Tuning a helical minibinder against a Lactococcus DUF86 protein

The starting design was a 63-residue minibinder that laid two helices across a mostly helical face of its target, a DUF86 domain-containing protein from Lactococcus. Every structure and outcome here was computed from models of the complex, and none was measured.

Target: MYNYLKADLYLVNLMLDHVQLVEKTVGRQIDTDYMIHLEHIAYHLSEISDKTKQILPEMNWACLSRLRDLINYEVYHFKLGDVIETVSDEMLVLSELLPKLRDCLEQELEGARK

Starting binder: DDDELLELLKEIEEAEHVIWRIKREIINSSYYSDNYEERRKEIETISRIAQKILKEALKLLRE

Predicted complex (target, then binder):
């Protein structure tokens, strides 16, 4: 059944919305909104199925999963600047690869409906 | 049915936006508070609520 495709596509679309909002805050004072978006992205990543993670092995899924704990710690201890430097490279990777993952999931879902 | 599921997902997204706004207000007010540990626990609680809402949406999608 293709239900994991629907859930993973929903998660990817949520992550893309957060990534776009984070990109709009670049050049502004990095603030609470940026960290809240990163927290949600990290949580959404942890809910992606293993089958979908195999579609894009070039994403470092294990590294991104470990960043969830770091982001939660820094947000709740109000150390916003330290987190931004730690995750900047990962945000660039997400912004590049998440649209590719979305397209793959949409193709898989369209094929499963036939 | 897909139309009913789409409507539910929109409502969940709206609830998540409200939760984000509440977290933002708590964190921003905590910069000037002597009770940052209590505020930290409030933010963790709000984050868990947001995660629970997402898990319910995923449960519906996975059915």

The binder's first helix ran from the target's Tyr10 and Leu14 toward Ile36 and Glu39, while the second covered the target's Tyr76, Tyr43, Leu11 and Ala7. Below, mutated residues are always the binder's, and the partners they touch are the target's.

The first step was R24Y, in the first helix, where Arg24 had formed a salt bridge with Asp33. The variant was predicted to bind much more tightly and became the best design so far. The pose shifted, with Tyr24 packing against Thr32, Met35, Glu39 and Val75 and hydrogen bonding to Glu39. Tyrosine probably suited this patch because its ring covered nonpolar surface while its hydroxyl could satisfy the acid.

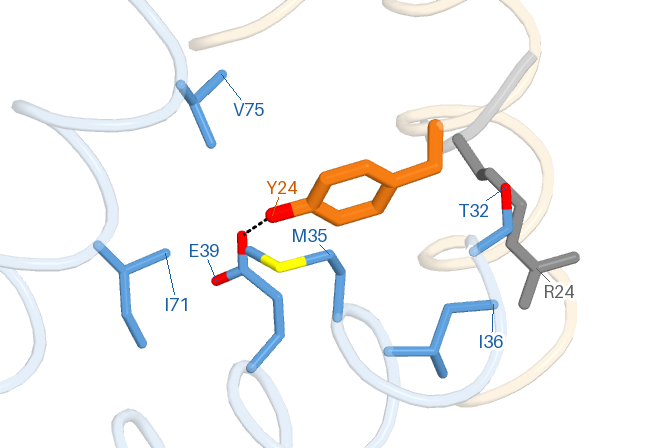
R24Y near target Met35, Glu39 and Val75, with the old binder laid onto the new pose (old side chain gray, new orange, target residues blue). Dashes in these pictures mark polar contacts in a single prediction; the text goes by what most predictions agree on, which may be fewer bonds.

Next came L58Y+R62E in the second helix. Leu58 had rested on Ala7, Tyr10, Leu11 and Glu47, and Arg62 had touched Asn3 and Ala7. The calculation strongly disfavored the pair, and it was dropped. No reliable pose emerged, though crowding by the ring or repulsion from nearby target acids was plausible.

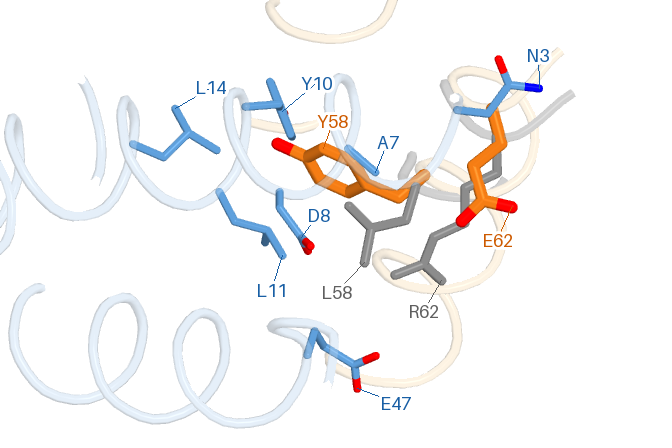
L58Y+R62E laid onto the earlier pose, near target Ala7, Asp8, Leu11 and Glu47.

L9M+L54Y changed a leucine in each helix: Leu9 lay against Tyr10, and Leu54 against Leu11, Tyr43, His44 and Glu47. This variant was predicted to bind worse and was set aside. Met9 moved to Leu14, and Tyr54 hydrogen bonded to His44 and the Tyr43 backbone. Both Tyr54 and the binder's Leu58 lost Leu11, which may have outweighed the new bonds.

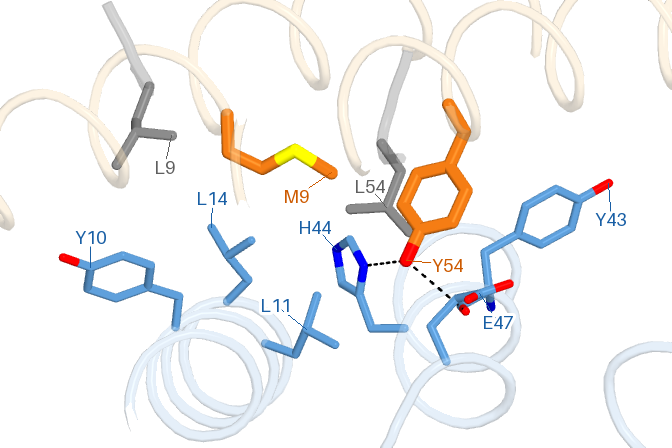
L9M+L54Y with target Tyr10, Leu11, Tyr43 and His44.

In K23N+E44L, the first helix's Lys23 had been paired with Glu39, while the second helix's Glu44 only grazed Tyr76. Predicted binding was much weaker, so neither mutation stayed. The complex could not be modeled with confidence; losing the salt bridge was one possible cause.

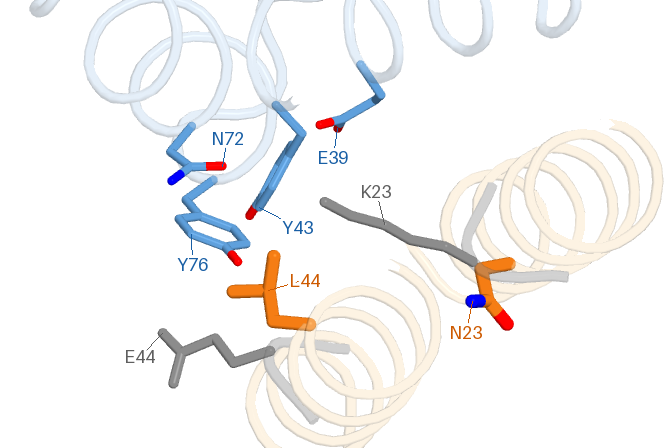
K23N+E44L laid onto the earlier pose, near target Glu39 and Tyr76.

The following step was H17L+Y36F. His17, in the first helix, touched Ile36 and hydrogen bonded to His40; Tyr36, in the second, touched Phe78 and bonded to the Val75 backbone. The combination was far inferior by the score and was discarded. Leu17 still met His40 and Phe36 still met Phe78, but both hydrogen bonds were gone.

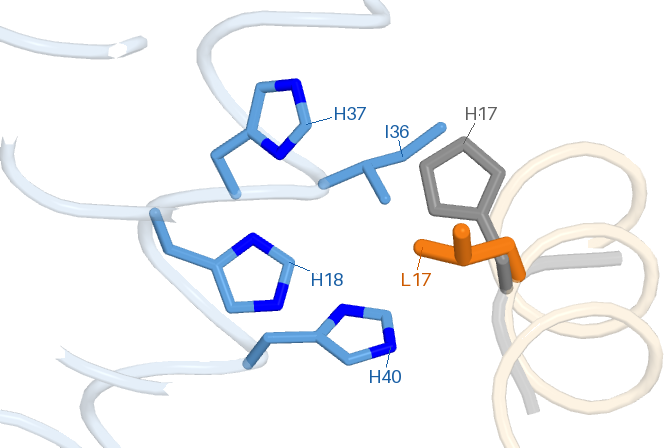
H17L near target Ile36 and His40.

H17L was then tried alone, replacing the same partner of Ile36 and His40. It was predicted to be strongly deleterious, so histidine stayed. Leucine again only packed against His40. This mutation was thus enough for a large loss, suggesting that the site needed histidine's polar ring.

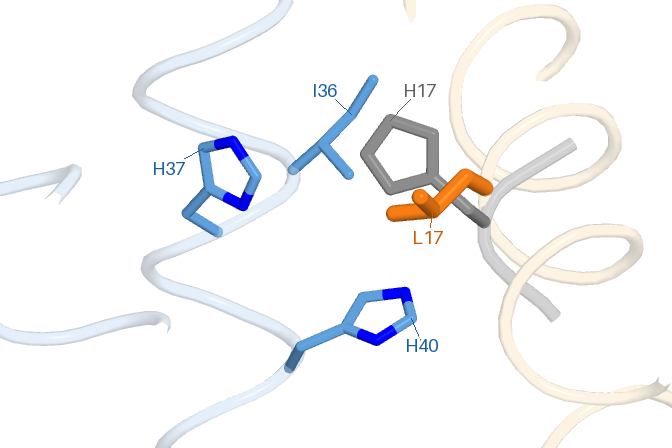
H17L alone, with target Ile36, His37 and His40.

E13F+E16I replaced first-helix glutamates, Glu13 lying against Leu14 and Glu16 hydrogen bonding to His40. The variant was predicted to bind far worse and was rejected. Phe13 reached Tyr10, Leu14, Tyr43 and His44, while Ile16 made no lasting contact. Extra packing apparently could not replace polar partners for the target's histidines.

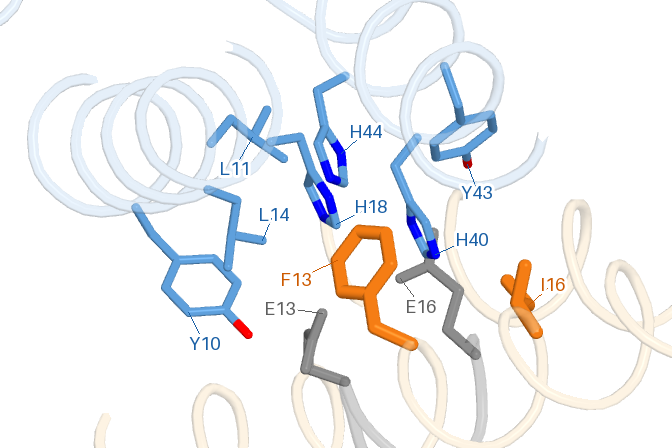
E13F+E16I near target Leu14, His40, Tyr43 and His44.

I27K+I43V altered Ile27, which sat on Val75 late in the first helix, and Ile43, which brushed Tyr76 from the second. The calculation disfavored this heavily, and both isoleucines remained. Lys27 kept Val75 and bonded to its backbone, but Val43 fell out of contact and the binder's Tyr31 lost Phe78 and Leu80. A charge may have fitted this greasy corner poorly.

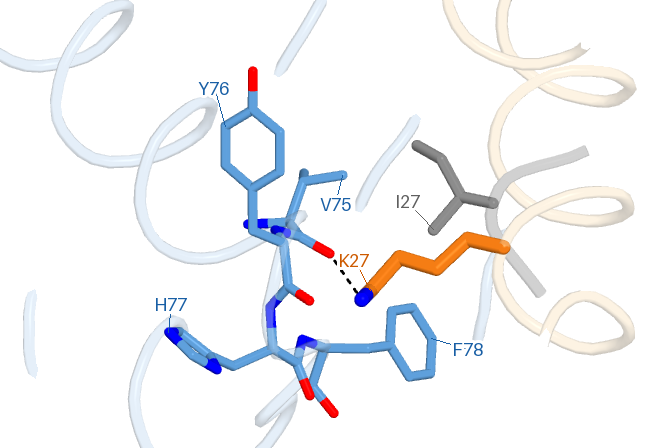
I27K beside target Val75, Tyr76 and Phe78.

K23E+Q51N involved Lys23, the partner of Glu39, and the second helix's Gln51, which touched Tyr43 and hydrogen bonded to Glu47. Much weaker binding was predicted, and the pair was abandoned. There was no trustworthy pose. Glu23 would have faced a like charge, and the shorter Asn51 might have fallen short of its partners.

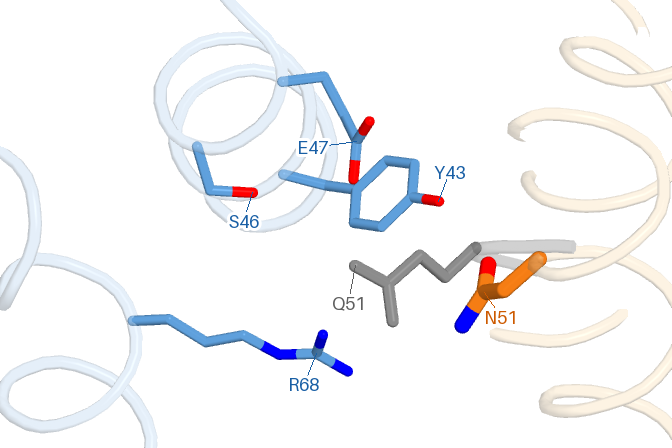
Q51N with target Tyr43 and Glu47.

Y36E+E63Y swapped Tyr36, which contacted Val75 and Phe78, and the terminal Glu63, which scarcely reached Asn3. The change was predicted to be neutral and was not carried forward. Glu36 only skimmed Phe78, and Tyr63 only skimmed Asn3, hinting that both positions were peripheral.

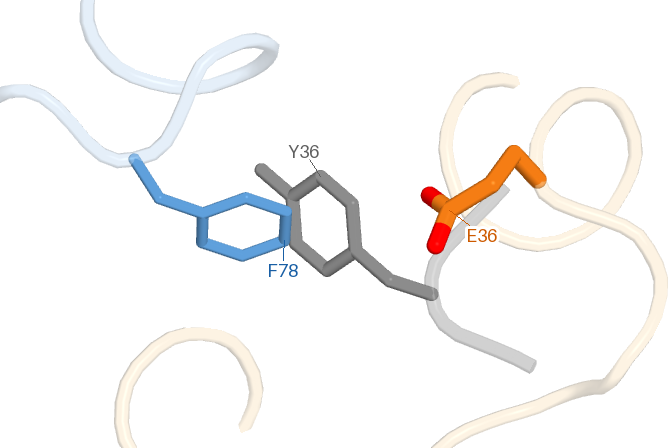
Y36E near target Phe78, with the old binder laid onto the new pose.

Y24R+Q51N restored arginine where Tyr24 had covered Thr32, Met35, Glu39 and Val75, and shortened Gln51 beside Tyr43 and Glu47. It was far inferior by the score and was dropped. No dependable pose was found. Reversing the first step presumably explained much of this, though Asn51 may have contributed.

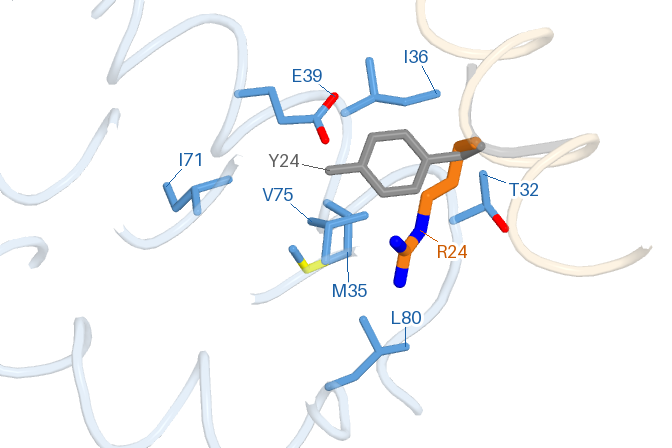
Y24R near target Met35, Glu39 and Val75.

S30R+L54F combined the loop's Ser30, which had no steady partner, with Leu54, which lay on Leu11, Tyr43, His44 and Glu47. This was predicted to bind better and became the best design so far. Arg30 reached the Tyr76 backbone, and the binder's Glu13 gained hydrogen bonds to His40 and His44. Phe54 packed on Leu11, Tyr43 and His44, retaining the leucine contact that Tyr54 had lost. A ring without a hydroxyl may have fitted better, although either mutation could have supplied the gain.

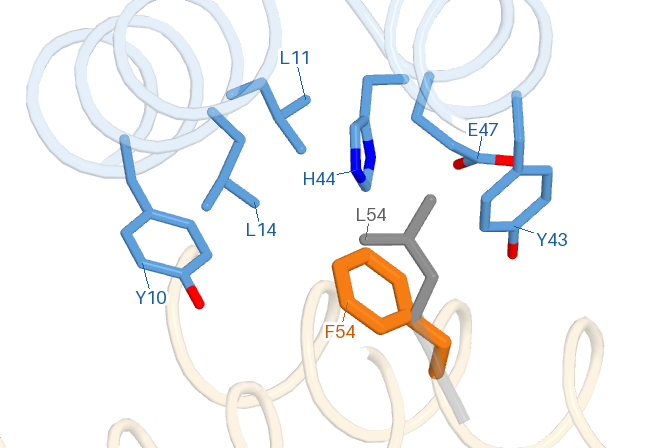
L54F among target Leu11, Tyr43 and His44.

I27W enlarged a residue that now touched Val75 and Tyr76. It was predicted to bind more weakly, so isoleucine stayed. Trp27 kept only Val75, and the binder's Lys23 lost Tyr76 and its bond to the Ile71 backbone. The bulky ring probably disturbed its neighbors.

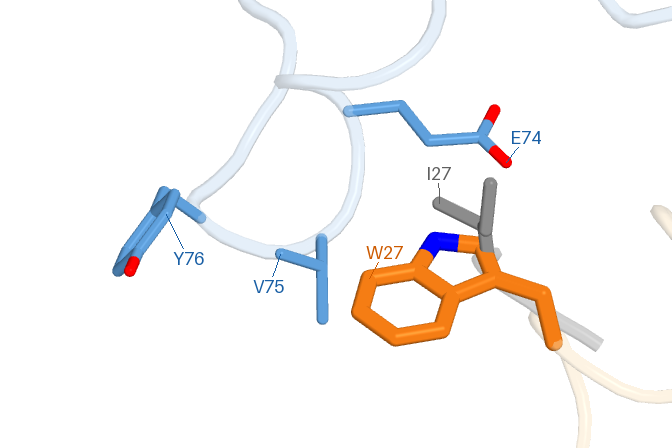
I27W beside target Val75 and Tyr76.

Then came N28K+R62K. Asn28, in the first helix, hydrogen bonded to Thr32; Arg62 touched Ala7, paired with Asp8 and bonded to the Glu47 backbone. The calculation disfavored the variant, which was not kept. Lys28 hardly reached Thr32, and Lys62 contacted Asn3 and Ala7 but neither acid. Charge alone seemingly did not reproduce arginine's branched hydrogen bonding.

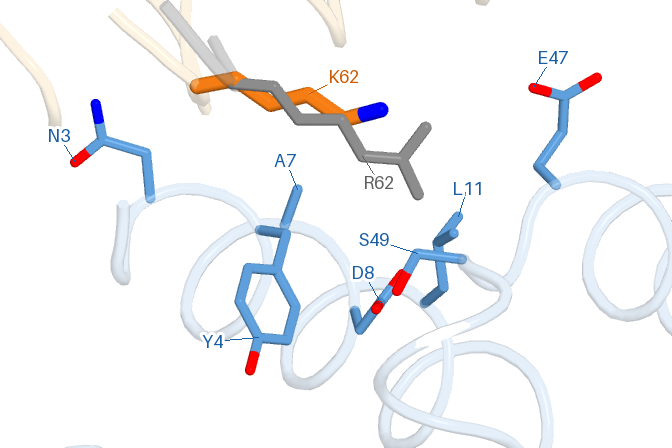
R62K near target Asn3, Ala7, Asp8 and Glu47.

E44M+R62I replaced Glu44, now hydrogen bonded to Tyr76, and Arg62, with its links to Ala7, Asp8 and Glu47. The pair was predicted to be deleterious and was discarded. Met44 just brushed Tyr76 and Ile62 kept only Ala7, so lost polar bonds were the likely cost.

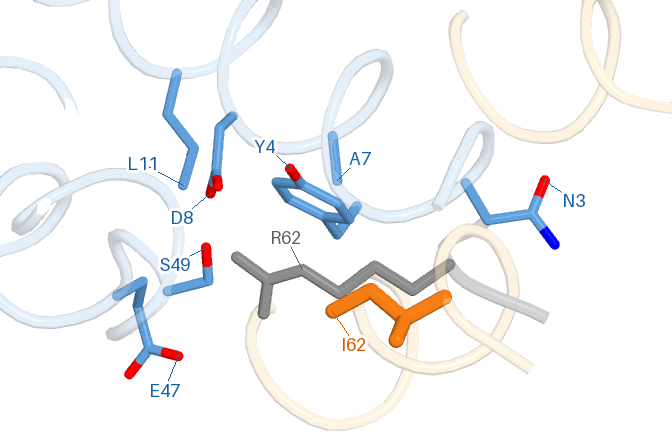
R62I near target Ala7, Asp8 and Glu47.

Y24M changed the tyrosine that packed on Thr32, Met35, Glu39, Val75 and Leu80 and bonded to Glu39. Predicted binding was far worse, and tyrosine was retained. Met24 preserved all of those partners except Glu39, suggesting that nonpolar packing was insufficient without the ring and hydroxyl.

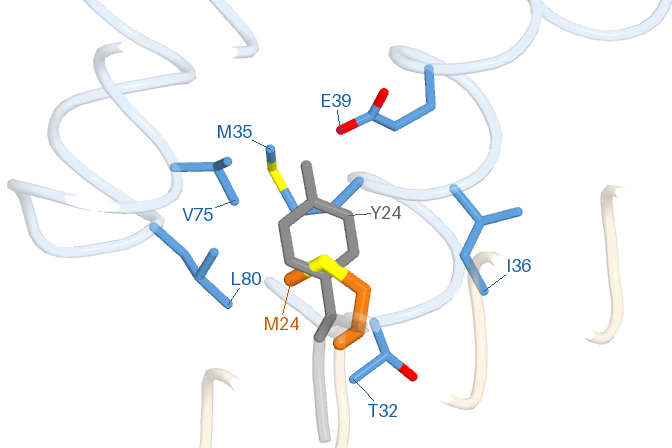
Y24M among target Met35, Glu39, Val75 and Leu80.

R21A+F54L trimmed the first helix's Arg21, which leaned on Ile36, and Phe54, which covered Leu11, Tyr43 and His44. The result was inferior by the score and was left behind. Ala21 nearly lost Ile36, Leu54 lost Leu11, and the binder's Glu13 lost its bonds to His18, His40 and His44. That fitted a preference for Phe54 without isolating it.

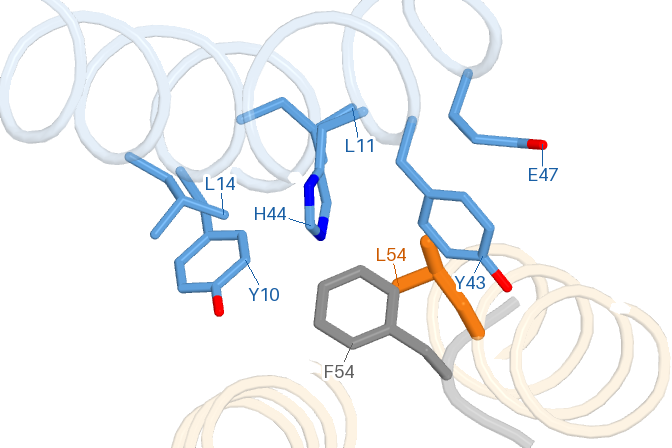
F54L with target Leu11, Tyr43 and His44.

L6Y+W20Y changed first-helix residues: Leu6 touched Tyr10, while Trp20 lay on Ile36, Glu39 and His40 and bonded to Glu39. The calculation favored this variant, making it the best design so far. Tyr6 packed on Lys6 and Tyr10 and bonded to the Ala7 backbone, while Tyr20 kept the packing without the hydrogen bond. The wider reach of Tyr6 may have helped, but neither mutation was tested alone.

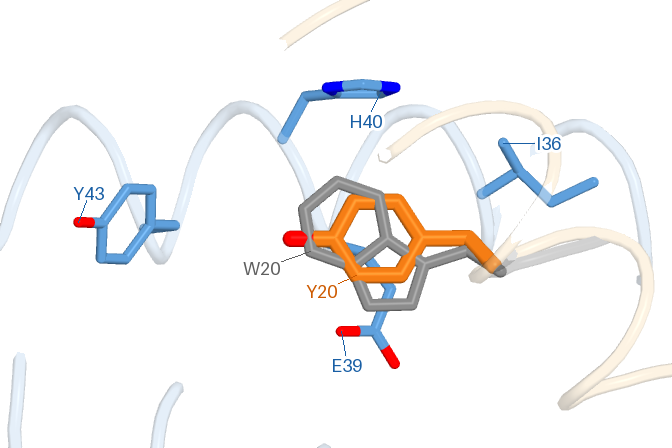
W20Y against target Ile36, Glu39 and His40.

That design, carrying L6Y+W20Y+R24Y+S30R+L54F, was the best overall. It had a confidently modeled interface and was predicted to bind much more tightly than the start.

Final binder: DDDELYELLKEIEEAEHVIYRIKYEIINSRYYSDNYEERRKEIETISRIAQKIFKEALKLLRE

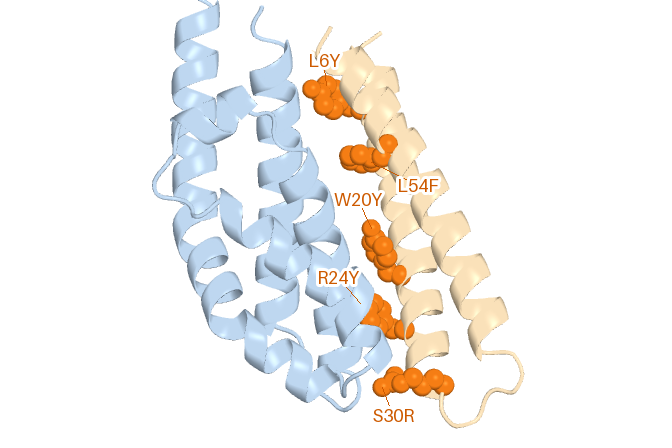
The whole final complex, with the target pale blue, the binder pale orange and side chains that differ from the start as orange spheres.

For this target, the predictions most clearly favored a binder with Tyr24 packing on the target's Met35 and Val75 and bonding to Glu39, His17 facing the target's His40, and a compact hydrophobe at 27 against the target's Val75 and Tyr76. Paired mutations gave less certain support to the binder's Phe54 and Leu58 over the target's Leu11, to Tyr6, Tyr20 and Arg30, and to polar partners: binder Glu13 for the target's histidines, Lys23 for its Glu39, Gln51 beside its Tyr43, and Arg62 for its Asp8. The calculations generally disfavored replacing hydrogen-bonding side chains with nonpolar ones, putting bulk or charge at binder position 27, and bringing acids close to the target's own.